Engineer: The target is a DUF2442 domain-containing protein from Geobacteraceae.

Target sequence: MYWDVISATVTNHLEFSVTFADGLSGRVKLLPTHLHGVFAPLGDPDMFNRLQVSDGFVSWPGNIDLAPDAMYEAIRRDGEWLLD

Starting antibody Fv, with heavy (HC) and light (LC) chains each numbered sequentially: VH: QVQLQESGPELVKPGASVKISCKASGYTSTSYFMSWVKQSNGKSLEWIGIIYFDGDYTNYNQKFKGKATLTVDQASSTAYMQLNSLTSEDSAVYYCVRVDLENFYFDYWGQGTTLTVSS VL: DIVLTQSPSSIYASLGERVTLTCKASQDLGNRVNWFQQKPGKSPKTLIYRASNLADGVPSRFSGGGSGQDYSLTISSLEFEDIGIYYCLQTLTTPKTFGGGTRLEIK

Here is the predicted structure of the unmutated complex.
Amino acid sequence: MYWDVISATVTNHLEFSVTFADGLSGRVKLLPTHLHGVFAPLGDPDMFNRLQVSDGFVSWPGNIDLAPDAMYEAIRRDGEWLLD
Amino acid sequence: QVQLQESGPELVKPGASVKISCKASGYTSTSYFMSWVKQSNGKSLEWIGIIYFDGDYTNYNQKFKGKATLTVDQASSTAYMQLNSLTSEDSAVYYCVRVDLENFYFDYWGQGTTLTVSS
Amino acid sequence: DIVLTQSPSSIYASLGERVTLTCKASQDLGNRVNWFQQKPGKSPKTLIYRASNLADGVPSRFSGGGSGQDYSLTISSLEFEDIGIYYCLQTLTTPKTFGGGTRLEIK
């Protein structure tokens, strides 16, 4: 799919850059308000820095992942995705 | 105001287990991690591990796996650390420490629990 | 494990003096450094997070600096209440590790 993630790189605490299959790129930032439930472990730098790309989406250990289509649309629209 | 109230000092025999508590108040416990730190001889500090109050996330120092078990009771806002198979090397002051999710900084320390293991 | 080496091990300084403590890491920490003060008989108190950010309620005479593998804590004008042991902590990787401490005394 054109909204498949092909690369992602941690750029700062709770931030990473991403590139999609069609060449769109942008940044993603997890706001503190998103760090709850299954996402709370990402507050630990050791967990957050284990960001990887799997089958067109970003993921972390423990089956923590983000929807690539929602990510693509936010970045297409706004140049970035701020998760709150 | 934020308070971390640890359980009182413990004197135990080698081979026993102990469970140290840390009752949190003055903040929303599900918005933070709780960490545990060992201080030996009044100087040497070692990180034991971290637990999240609202979930099943734990992260341990490999050195303390099998020695320490971290749990929480969300309803009472209390974190627990159980130490097993105690030896004299486990004699130390143990701190619970609140950890901010956003910045991952150790922002508030309990008063400490002194554990003495002697025959 | 990341090793943090603090120096000097002890500082004897006069009231009003500028004091600088250092913490050297065995690898780049990406500024994931906390600094703590422990006064005699008391539990630790956090002063600095992410290398340079002052924790709430900490006097402005404290500041943190450095990057990469080399970090510092500065007290711009030493006060009597600053006596104690100062530790650095790296939070970048598991296990989180502490420095050996720097003892600060008034001469």
């Amino acid at each position: 799919m054109y909204w498949d993630v092909i690369s992602a790189t941690v750029t700062n605490h709770l931030e990473f850059s991403v590139t999609f299959a069609d060449g769109l790129s942008g940044r993603v930032k997890l706001l503190p308000t998103h760090l709850h439930g299954v996402f709370a472990p990402l507050g630990d730098p050791d967990m957050f820095n284990r960001l990887q790309v799997s089958d067109g989406f970003v993921s972390w250990p423990g089956n923590i992942d983000l929807a690539p289509d929602a990510m693509y649309e936010a970045i297409r629209r706004d140049g970035e995705w701020l998760l709150d | 105001q934020v308070q971390l109230q640890e359980s009182g000092p413990e004197l135990v025999k080698p081979g026993a287990s102990v469970k140290i508590s840390c009752k949190a108040s003055g903040y929303t416990s599900t918005s933070y991690f709780m960490s545990w730190v060992k201080q030996s001889n009044g100087k040497s500090l070692e990180w034991i591990g971290i637990i999240y109050f609202d979930g099943d996330y734990t992260n341990y120092n490999q050195k303390f796996k099998g020695k320490a078990t971290l749990t929480v009771d969300q309803a009472s806002s209390t974190a627990y650390m159980q130490l097993n198979s105690l030896t004299s090397e486990d004699s130390a002051v143990y701190y619970c420490v609140r950890v901010d999710l956003e910045n991952f900084y150790f922002d508030y320390w309990g008063q400490g629990t002194t554990l003495t293991v002697s025959s | 494990d990341i090793v943090l080496t603090q120096s000097p091990s002890s500082i004897y300084a006069s009231l009003g003096e500028r004091v600088t403590l250092t913490c050297k890491a065995s690898q780049d920490l990406g500024n994931r450094v906390n600094w703590f003060q422990q006064k005699p008989g008391k539990s630790p108190k956090t002063l600095i997070y992410r290398a340079s950010n002052l924790a709430d309620g900490v006097p402005s005479r404290f500041s943190g600096g450095g990057s990469g593998q080399d970090y510092s804590l500065t007290i711009s004008s030493l006060e009597f209440e600053d006596i104690g042991i100062y530790y650095c902590l790296q939070t970048l990787t598991t296990p989180k590790t502490f420095g050996g401490g720097t003892r600060l005394e008034i001469k």

Analyst: Every structure and binding outcome here is a computed prediction, and none comes from an experiment.

Engineer: What happens with HC Tyr57→Thr/Phe104→Arg and LC Thr91→Tyr? HC Tyr57 lies against target Pro41 and Met47 and hydrogen-bonds to Asp44. HC Phe104 rests on target Asp44 and Pro45, while LC Thr91 grazes Pro45.

Analyst: Computed binding goes down sharply, so the starting design remains the incumbent. No reliable pose emerges. Losing both aromatic rings around target Asp44 is a plausible cause, but the mutations cannot be judged separately.

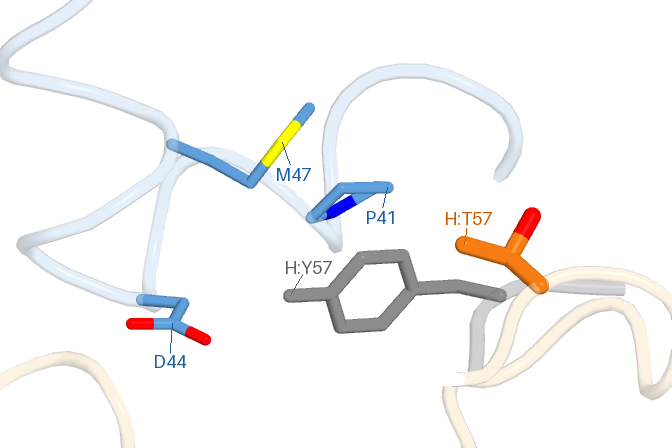
HC Tyr57→Thr is overlaid on the incumbent's pose near target Pro41, Asp44 and Met47, with the old side chain gray, the new one orange and target residues blue. Each close-up shows one of several predicted models, with close polar atoms joined by dashes; some don't hold up in repeat predictions, and the text doesn't count them.

Engineer: What about HC Phe33→Tyr and LC Arg32→Lys? The phenylalanine touches target Ala40 and Gly43, and the arginine touches target His13 and Pro45.

Analyst: Predicted binding is essentially unchanged, and the incumbent stays. HC Tyr33 hydrogen-bonds to the backbone of target Ala40 and Gly43, while LC Lys32 keeps Pro45 but loses His13. Gains and losses may cancel, or the new bonds may merely replace bonds to water.

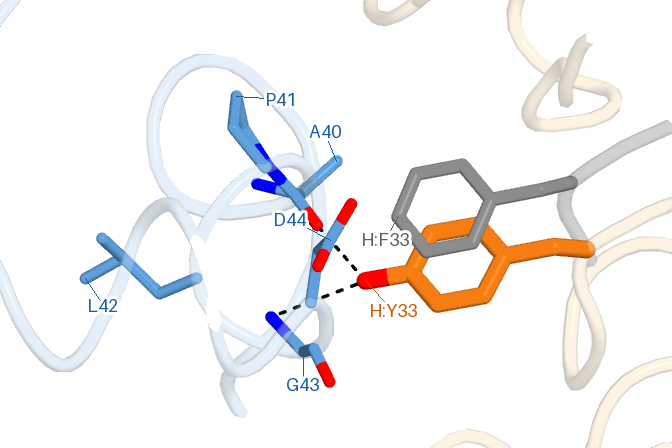
HC Phe33→Tyr is shown beside target Ala40, Pro41, Leu42, Gly43 and Asp44.

Engineer: And HC Leu101→Phe/Glu102→Tyr with LC Arg32→Gln? HC Leu101 only brushes target Leu35, Ala40 and Gly43, and HC Glu102 contacts Pro32. LC Arg32 still meets target His13 and Pro45.

Analyst: Computed binding holds about level, so nothing is kept. HC Phe101 settles against target Leu35 and Gly43, and its backbone hydrogen-bonds to His13. HC Tyr102 keeps target Pro32 and bonds to Lys29, while LC Gln32 retains only Pro45. The rings apparently fit, but the added contacts bring no net benefit.

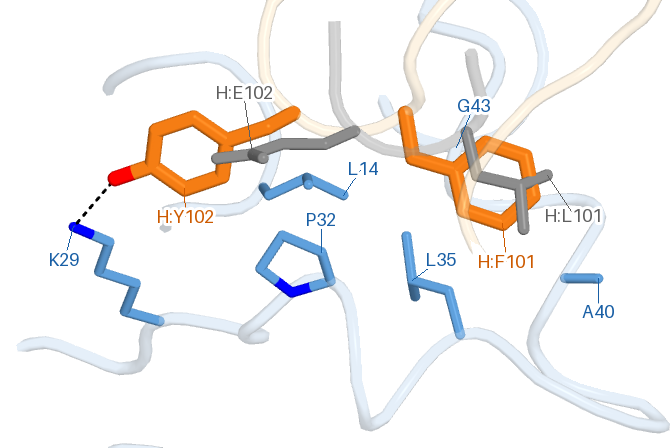
HC Leu101→Phe/Glu102→Tyr is shown with target Leu14, Lys29, Pro32, Leu35, Ala40 and Gly43.

Engineer: Take HC Phe33→His and LC Thr94→Arg. The first sits on target Ala40 and Gly43, and the second hydrogen-bonds to target Asp46.

Analyst: The predicted effect is strongly negative, and both are dropped. The complex has no dependable pose. Histidine may be too polar to replace the phenyl ring, or arginine too long for threonine's place, despite the nearby acid.

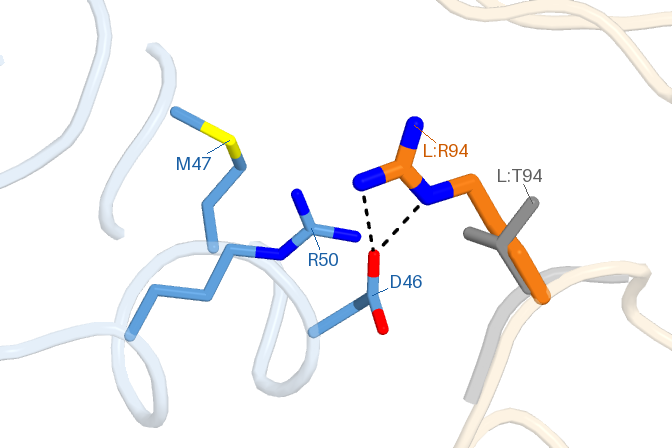
LC Thr94→Arg is shown near target Asp46, Met47 and Arg50.

Engineer: How does LC Leu29→Val/Thr91→Phe fare? LC Leu29 has no consistent target contact, and LC Thr91 just reaches target Pro45.

Analyst: Computed binding goes up, making this the incumbent. LC Phe91 lies against target Pro45, while LC Val29 still makes no steady contact. HC Phe33 shifts from target Ala40 to Asp44, which HC Ile50 also meets, and LC Arg32 leaves Pro45. Aromatic rings pair well with proline, which may explain the gain, though the valine could act indirectly.

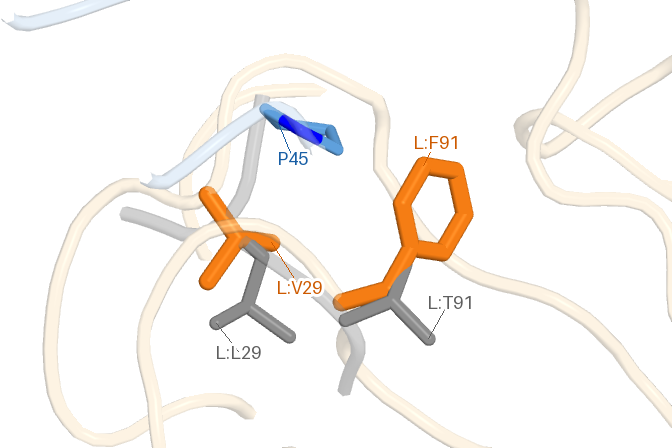
LC Thr91→Phe/Leu29→Val is shown with target Pro45.

Engineer: What of HC Tyr57→Leu/Leu101→Phe? The tyrosine now covers target Pro41, Asp44 and Met47 and hydrogen-bonds to Asp44. The leucine touches target Leu35.

Analyst: Predicted binding is greatly reduced, and the pair is discarded. HC Leu57 keeps target Pro41 and Met47 but loses Asp44, while HC Phe101 touches Leu35 and Ala40. That phenylalanine appeared in a neutral design earlier, so suspicion falls on losing the tyrosine, whose hydrogen bond leucine cannot supply.

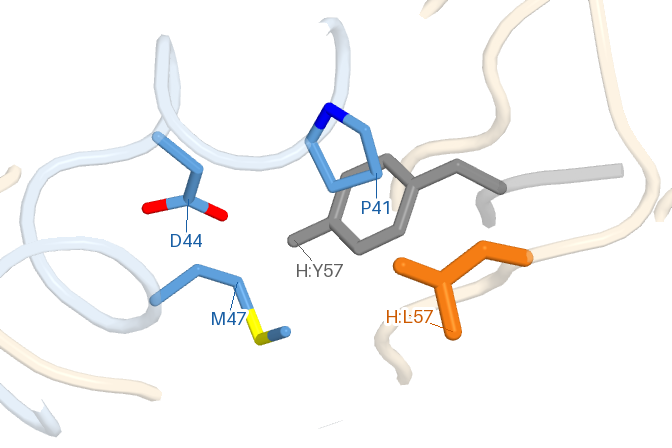
HC Tyr57→Leu is shown beside target Pro41, Asp44 and Met47.

Engineer: And HC Leu101→Ile with LC Phe91→Thr, where the old residues contact target Leu35 and Pro45, respectively?

Analyst: Computed binding goes down, so the incumbent stands. HC Ile101 keeps target Leu35 and adds a backbone hydrogen bond to His13. LC Thr91 only skims target Asp44 and Pro45, and HC Phe33 and Ile50 lose Asp44. Removing the ring probably leaves Pro45 poorly covered in this design.

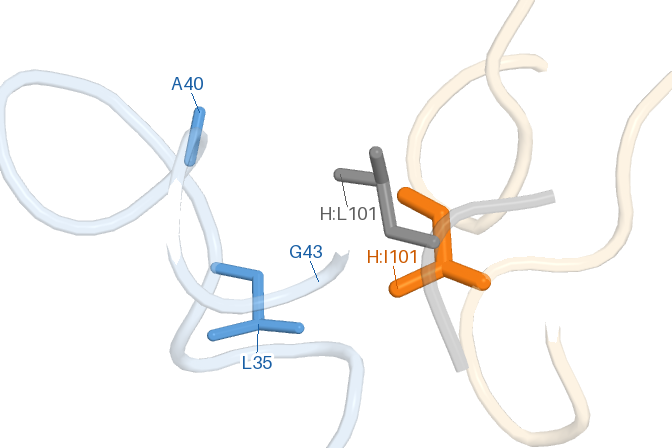
HC Leu101→Ile is shown with target Leu35, Ala40 and Gly43.

Engineer: Consider HC Tyr52→Asp/Tyr57→Asp. HC Tyr52 rests on target Ala40, and HC Tyr57 spans Pro41, Asp44 and Met47, with its hydrogen bond to Asp44.

Analyst: The predicted effect is negative and large, and neither is kept. No pose can be trusted. A likely reason is that the mutations strip away aromatic surface and bring negative charge toward target Asp44.

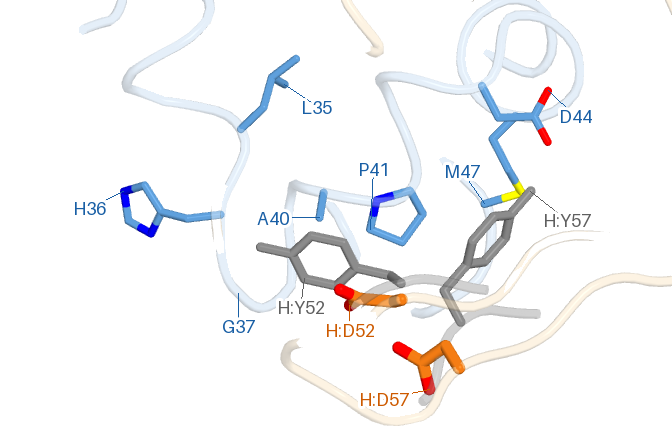
HC Tyr57→Asp/Tyr52→Asp is overlaid on the incumbent's pose with target Leu35, His36, Gly37, Ala40, Pro41, Asp44 and Met47.

Engineer: What does HC Tyr57→Phe/Leu101→Arg do? It removes the hydroxyl bonded to target Asp44 and replaces the leucine touching target Leu35.

Analyst: Computed binding falls steeply, leaving the incumbent in place. HC Phe57 holds only target Pro41. HC Arg101 touches target Leu35 and hydrogen-bonds to the backbone of Pro32 and Leu35. This suggests a ring alone is insufficient at HC 57, although putting a charge beside target Leu35 may also cost something.

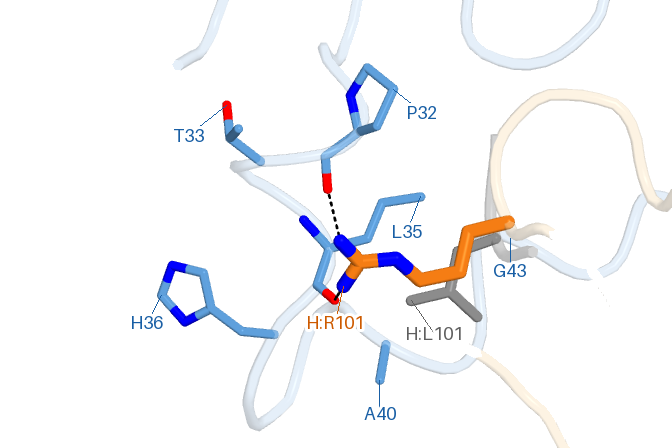
HC Leu101→Arg is shown among target Pro32, Thr33, Leu35, His36, Ala40 and Gly43.

Engineer: How about HC Phe33→Leu/Leu101→Val with LC Thr94→Ser? HC Phe33 contacts target Gly43 and Asp44, HC Leu101 contacts Leu35, and LC Thr94 hydrogen-bonds to Asp46.

Analyst: Predicted binding is much reduced, and none carries forward. HC Leu33 keeps target Asp44 but loses Gly43. HC Val101 touches target Leu35 and Gly43, with a backbone bond to His13. LC Ser94 bonds to target Asp46, and LC Lys96 gains a salt bridge there. These contacts do not explain so large a drop, though losing a flat ring against glycine may contribute.

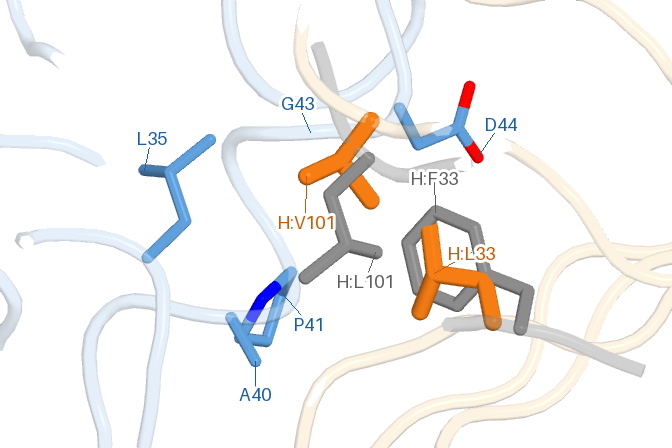
HC Leu101→Val/Phe33→Leu is shown with target Leu35, Ala40, Pro41, Gly43 and Asp44.

Engineer: And HC Tyr57→Thr/Leu101→Arg? Again, the tyrosine engages target Pro41, Asp44 and Met47, and the leucine meets Leu35.

Analyst: Computed binding goes far down, so the incumbent is retained. HC Thr57 reaches only target Pro41, and HC Arg101 touches Leu35 and bonds to its backbone. HC Tyr52 picks up a hydrogen bond to target Asp44 without rescuing the design. Threonine's hydroxyl is probably on too short a side chain, though arginine again clouds the comparison.

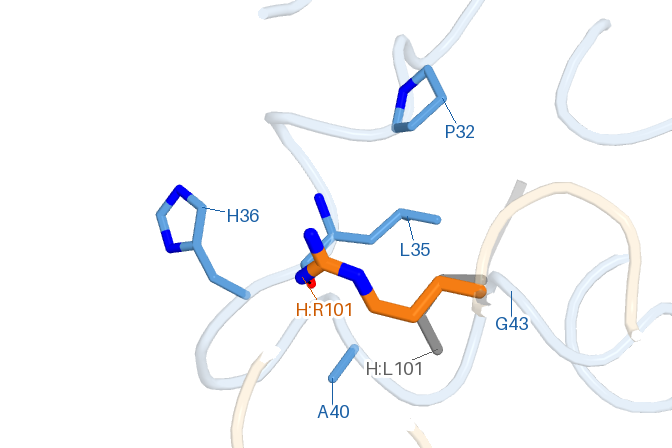
HC Leu101→Arg is shown near target Pro32, Leu35, His36, Ala40 and Gly43.

Engineer: What comes of HC Phe33→His/Leu101→Tyr? The old side chains touch target Gly43 and Asp44, and target Leu35, respectively.

Analyst: A strongly negative predicted effect rules this design out, and it yields no credible pose. Both designs with HC His33 behave this way, hinting that the site prefers a larger, less polar ring. Neither tests histidine alone.

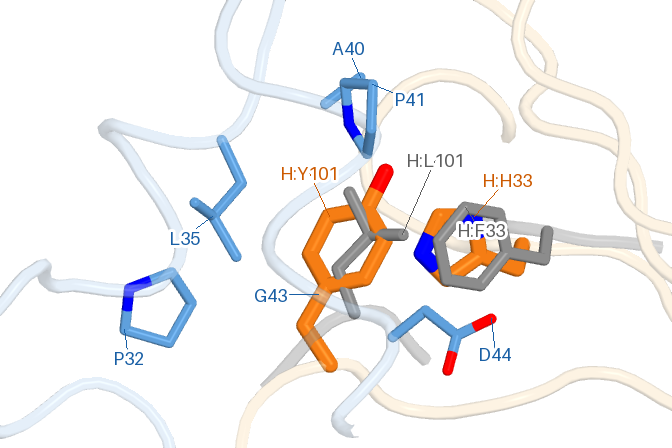
HC Leu101→Tyr/Phe33→His is shown with target Pro32, Leu35, Ala40, Pro41, Gly43 and Asp44.

Engineer: Take HC Tyr52→Ser/Leu101→Ile with LC Arg32→Phe. HC Tyr52 contacts target Ala40 and HC Leu101 contacts Leu35, while LC Arg32 now only grazes Asn12, His13 and Asn49.

Analyst: Predicted binding is improved, and this becomes the incumbent. LC Phe32 sits against target His13 and Pro45, as LC Phe91 eases off that proline. HC Ile101 touches target Pro32 and bonds through its backbone to His13. HC Ser52 scarcely meets target Ala40, but HC Asp54 now touches His36 and bonds to the Gly37 backbone, and HC Asp56 touches Gly37. The smaller serine may let that loop approach while the new ring covers the proline, but no mutation can take sole credit.

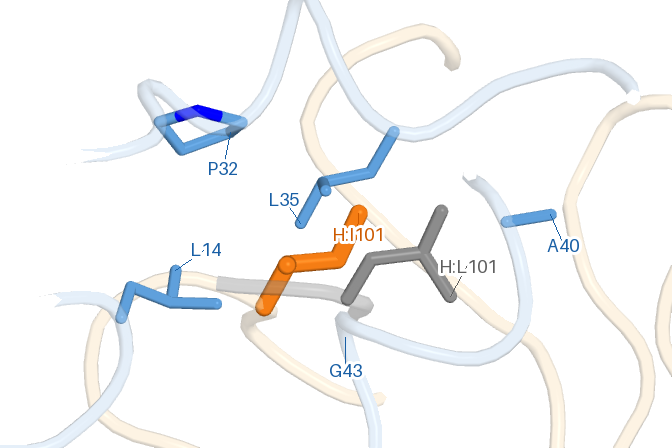
HC Leu101→Ile is shown among target Leu14, Pro32, Leu35, Ala40 and Gly43.

Engineer: What about LC Phe91→Val/Thr94→Asn? The phenylalanine now makes only slight contact with target Pro45, and the threonine bonds to target Asp46 through side chain and backbone.

Analyst: The predicted effect is positive, so both mutations join the incumbent. LC Asn94 keeps those bonds, nestles against target Asp46 and adds a hydrogen bond to Asp44, which HC Asn59 releases. LC Leu92 gains a backbone bond to target Asp46, and LC Val91 merely brushes Pro45. Asparagine's amide plausibly suits the paired acids, while LC Phe32 may have made the ring at LC 91 dispensable.

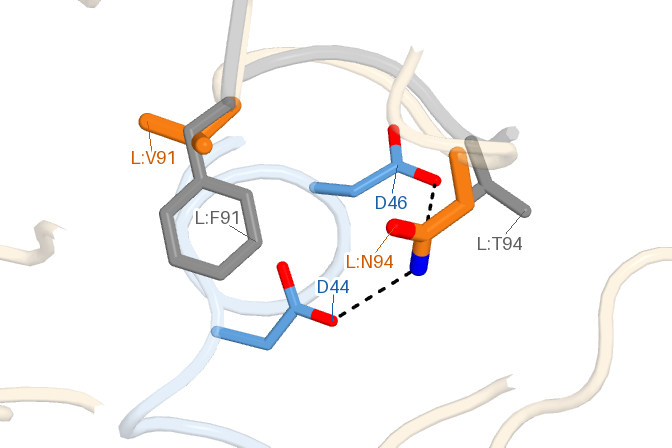
LC Thr94→Asn/Phe91→Val is shown with target Asp44 and Asp46.

Engineer: And HC Tyr57→Val with LC Phe32→Thr? The tyrosine touches target Ala40, Pro41, Asp44 and Met47 and bonds to Asp44. The phenylalanine covers target His13 and Pro45.

Analyst: Computed binding drops heavily, and the incumbent stays. HC Val57 retains only target Ala40 and Pro41, and LC Thr32 has no lasting target contact. Both replacements seem too short to do the rings' work.

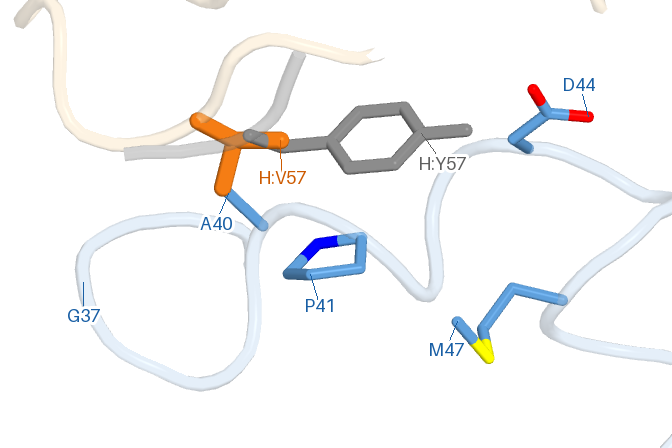
HC Tyr57→Val is shown beside target Gly37, Ala40, Pro41, Asp44 and Met47.

Engineer: How does LC Val91→Thr/Thr93→Ser fare? These lightly touch target Pro45 and Asp46, respectively.

Analyst: Predicted binding is about the same, so neither is adopted. The new residues make the same faint contacts, suggesting that these side chains now contribute little.

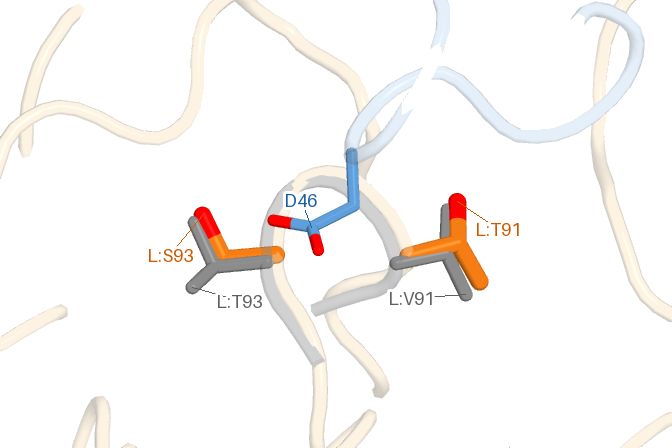
LC Val91→Thr/Thr93→Ser is shown with target Asp46.

Engineer: Which design is best overall?

Analyst: The incumbent, with HC Tyr52→Ser/Leu101→Ile and LC Leu29→Val/Arg32→Phe/Thr91→Val/Thr94→Asn. Its predicted binding is greatly improved over the start, and its interface is modelled with confidence.

Final sequence: VH: QVQLQESGPELVKPGASVKISCKASGYTSTSYFMSWVKQSNGKSLEWIGIISFDGDYTNYNQKFKGKATLTVDQASSTAYMQLNSLTSEDSAVYYCVRVDIENFYFDYWGQGTTLTVSS VL: DIVLTQSPSSIYASLGERVTLTCKASQDVGNFVNWFQQKPGKSPKTLIYRASNLADGVPSRFSGGGSGQDYSLTISSLEFEDIGIYYCLQVLTNPKTFGGGTRLEIK

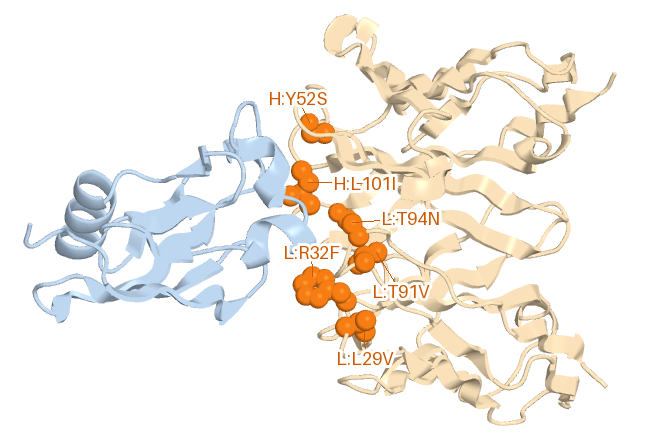
The whole final complex is shown with the target pale blue, the binder pale orange and side chains that differ from the start as orange spheres.

Engineer: What does this target want from a binder?

Analyst: The predictions favor aromatic cover and well-placed hydrogen bonds along target Ala40 to Met47. HC Tyr57 supplies both, and every design replacing it has much lower computed binding, though always alongside other mutations. They also favor phenylalanine or tyrosine at HC 33 against target Gly43, HC Phe104 over Gly43 to Pro45, and a ring from the LC on Pro45, ultimately Phe32, which also reaches His13.

Target Asp44 and Asp46 suit the amide of LC Asn94, with LC Lys96 forming a salt bridge to Asp44. Toward the edge, the best design has a small residue at HC 52, HC Asp54 by target His36 and Gly37, hydrophobic HC Ile101 against Pro32, and HC Glu102 paired with Lys29.

The predictions argue against removing the central rings, putting histidine at HC 33 or adding acids near target Asp44. Arginine is no shortcut either, since every design introducing one has far lower predicted binding.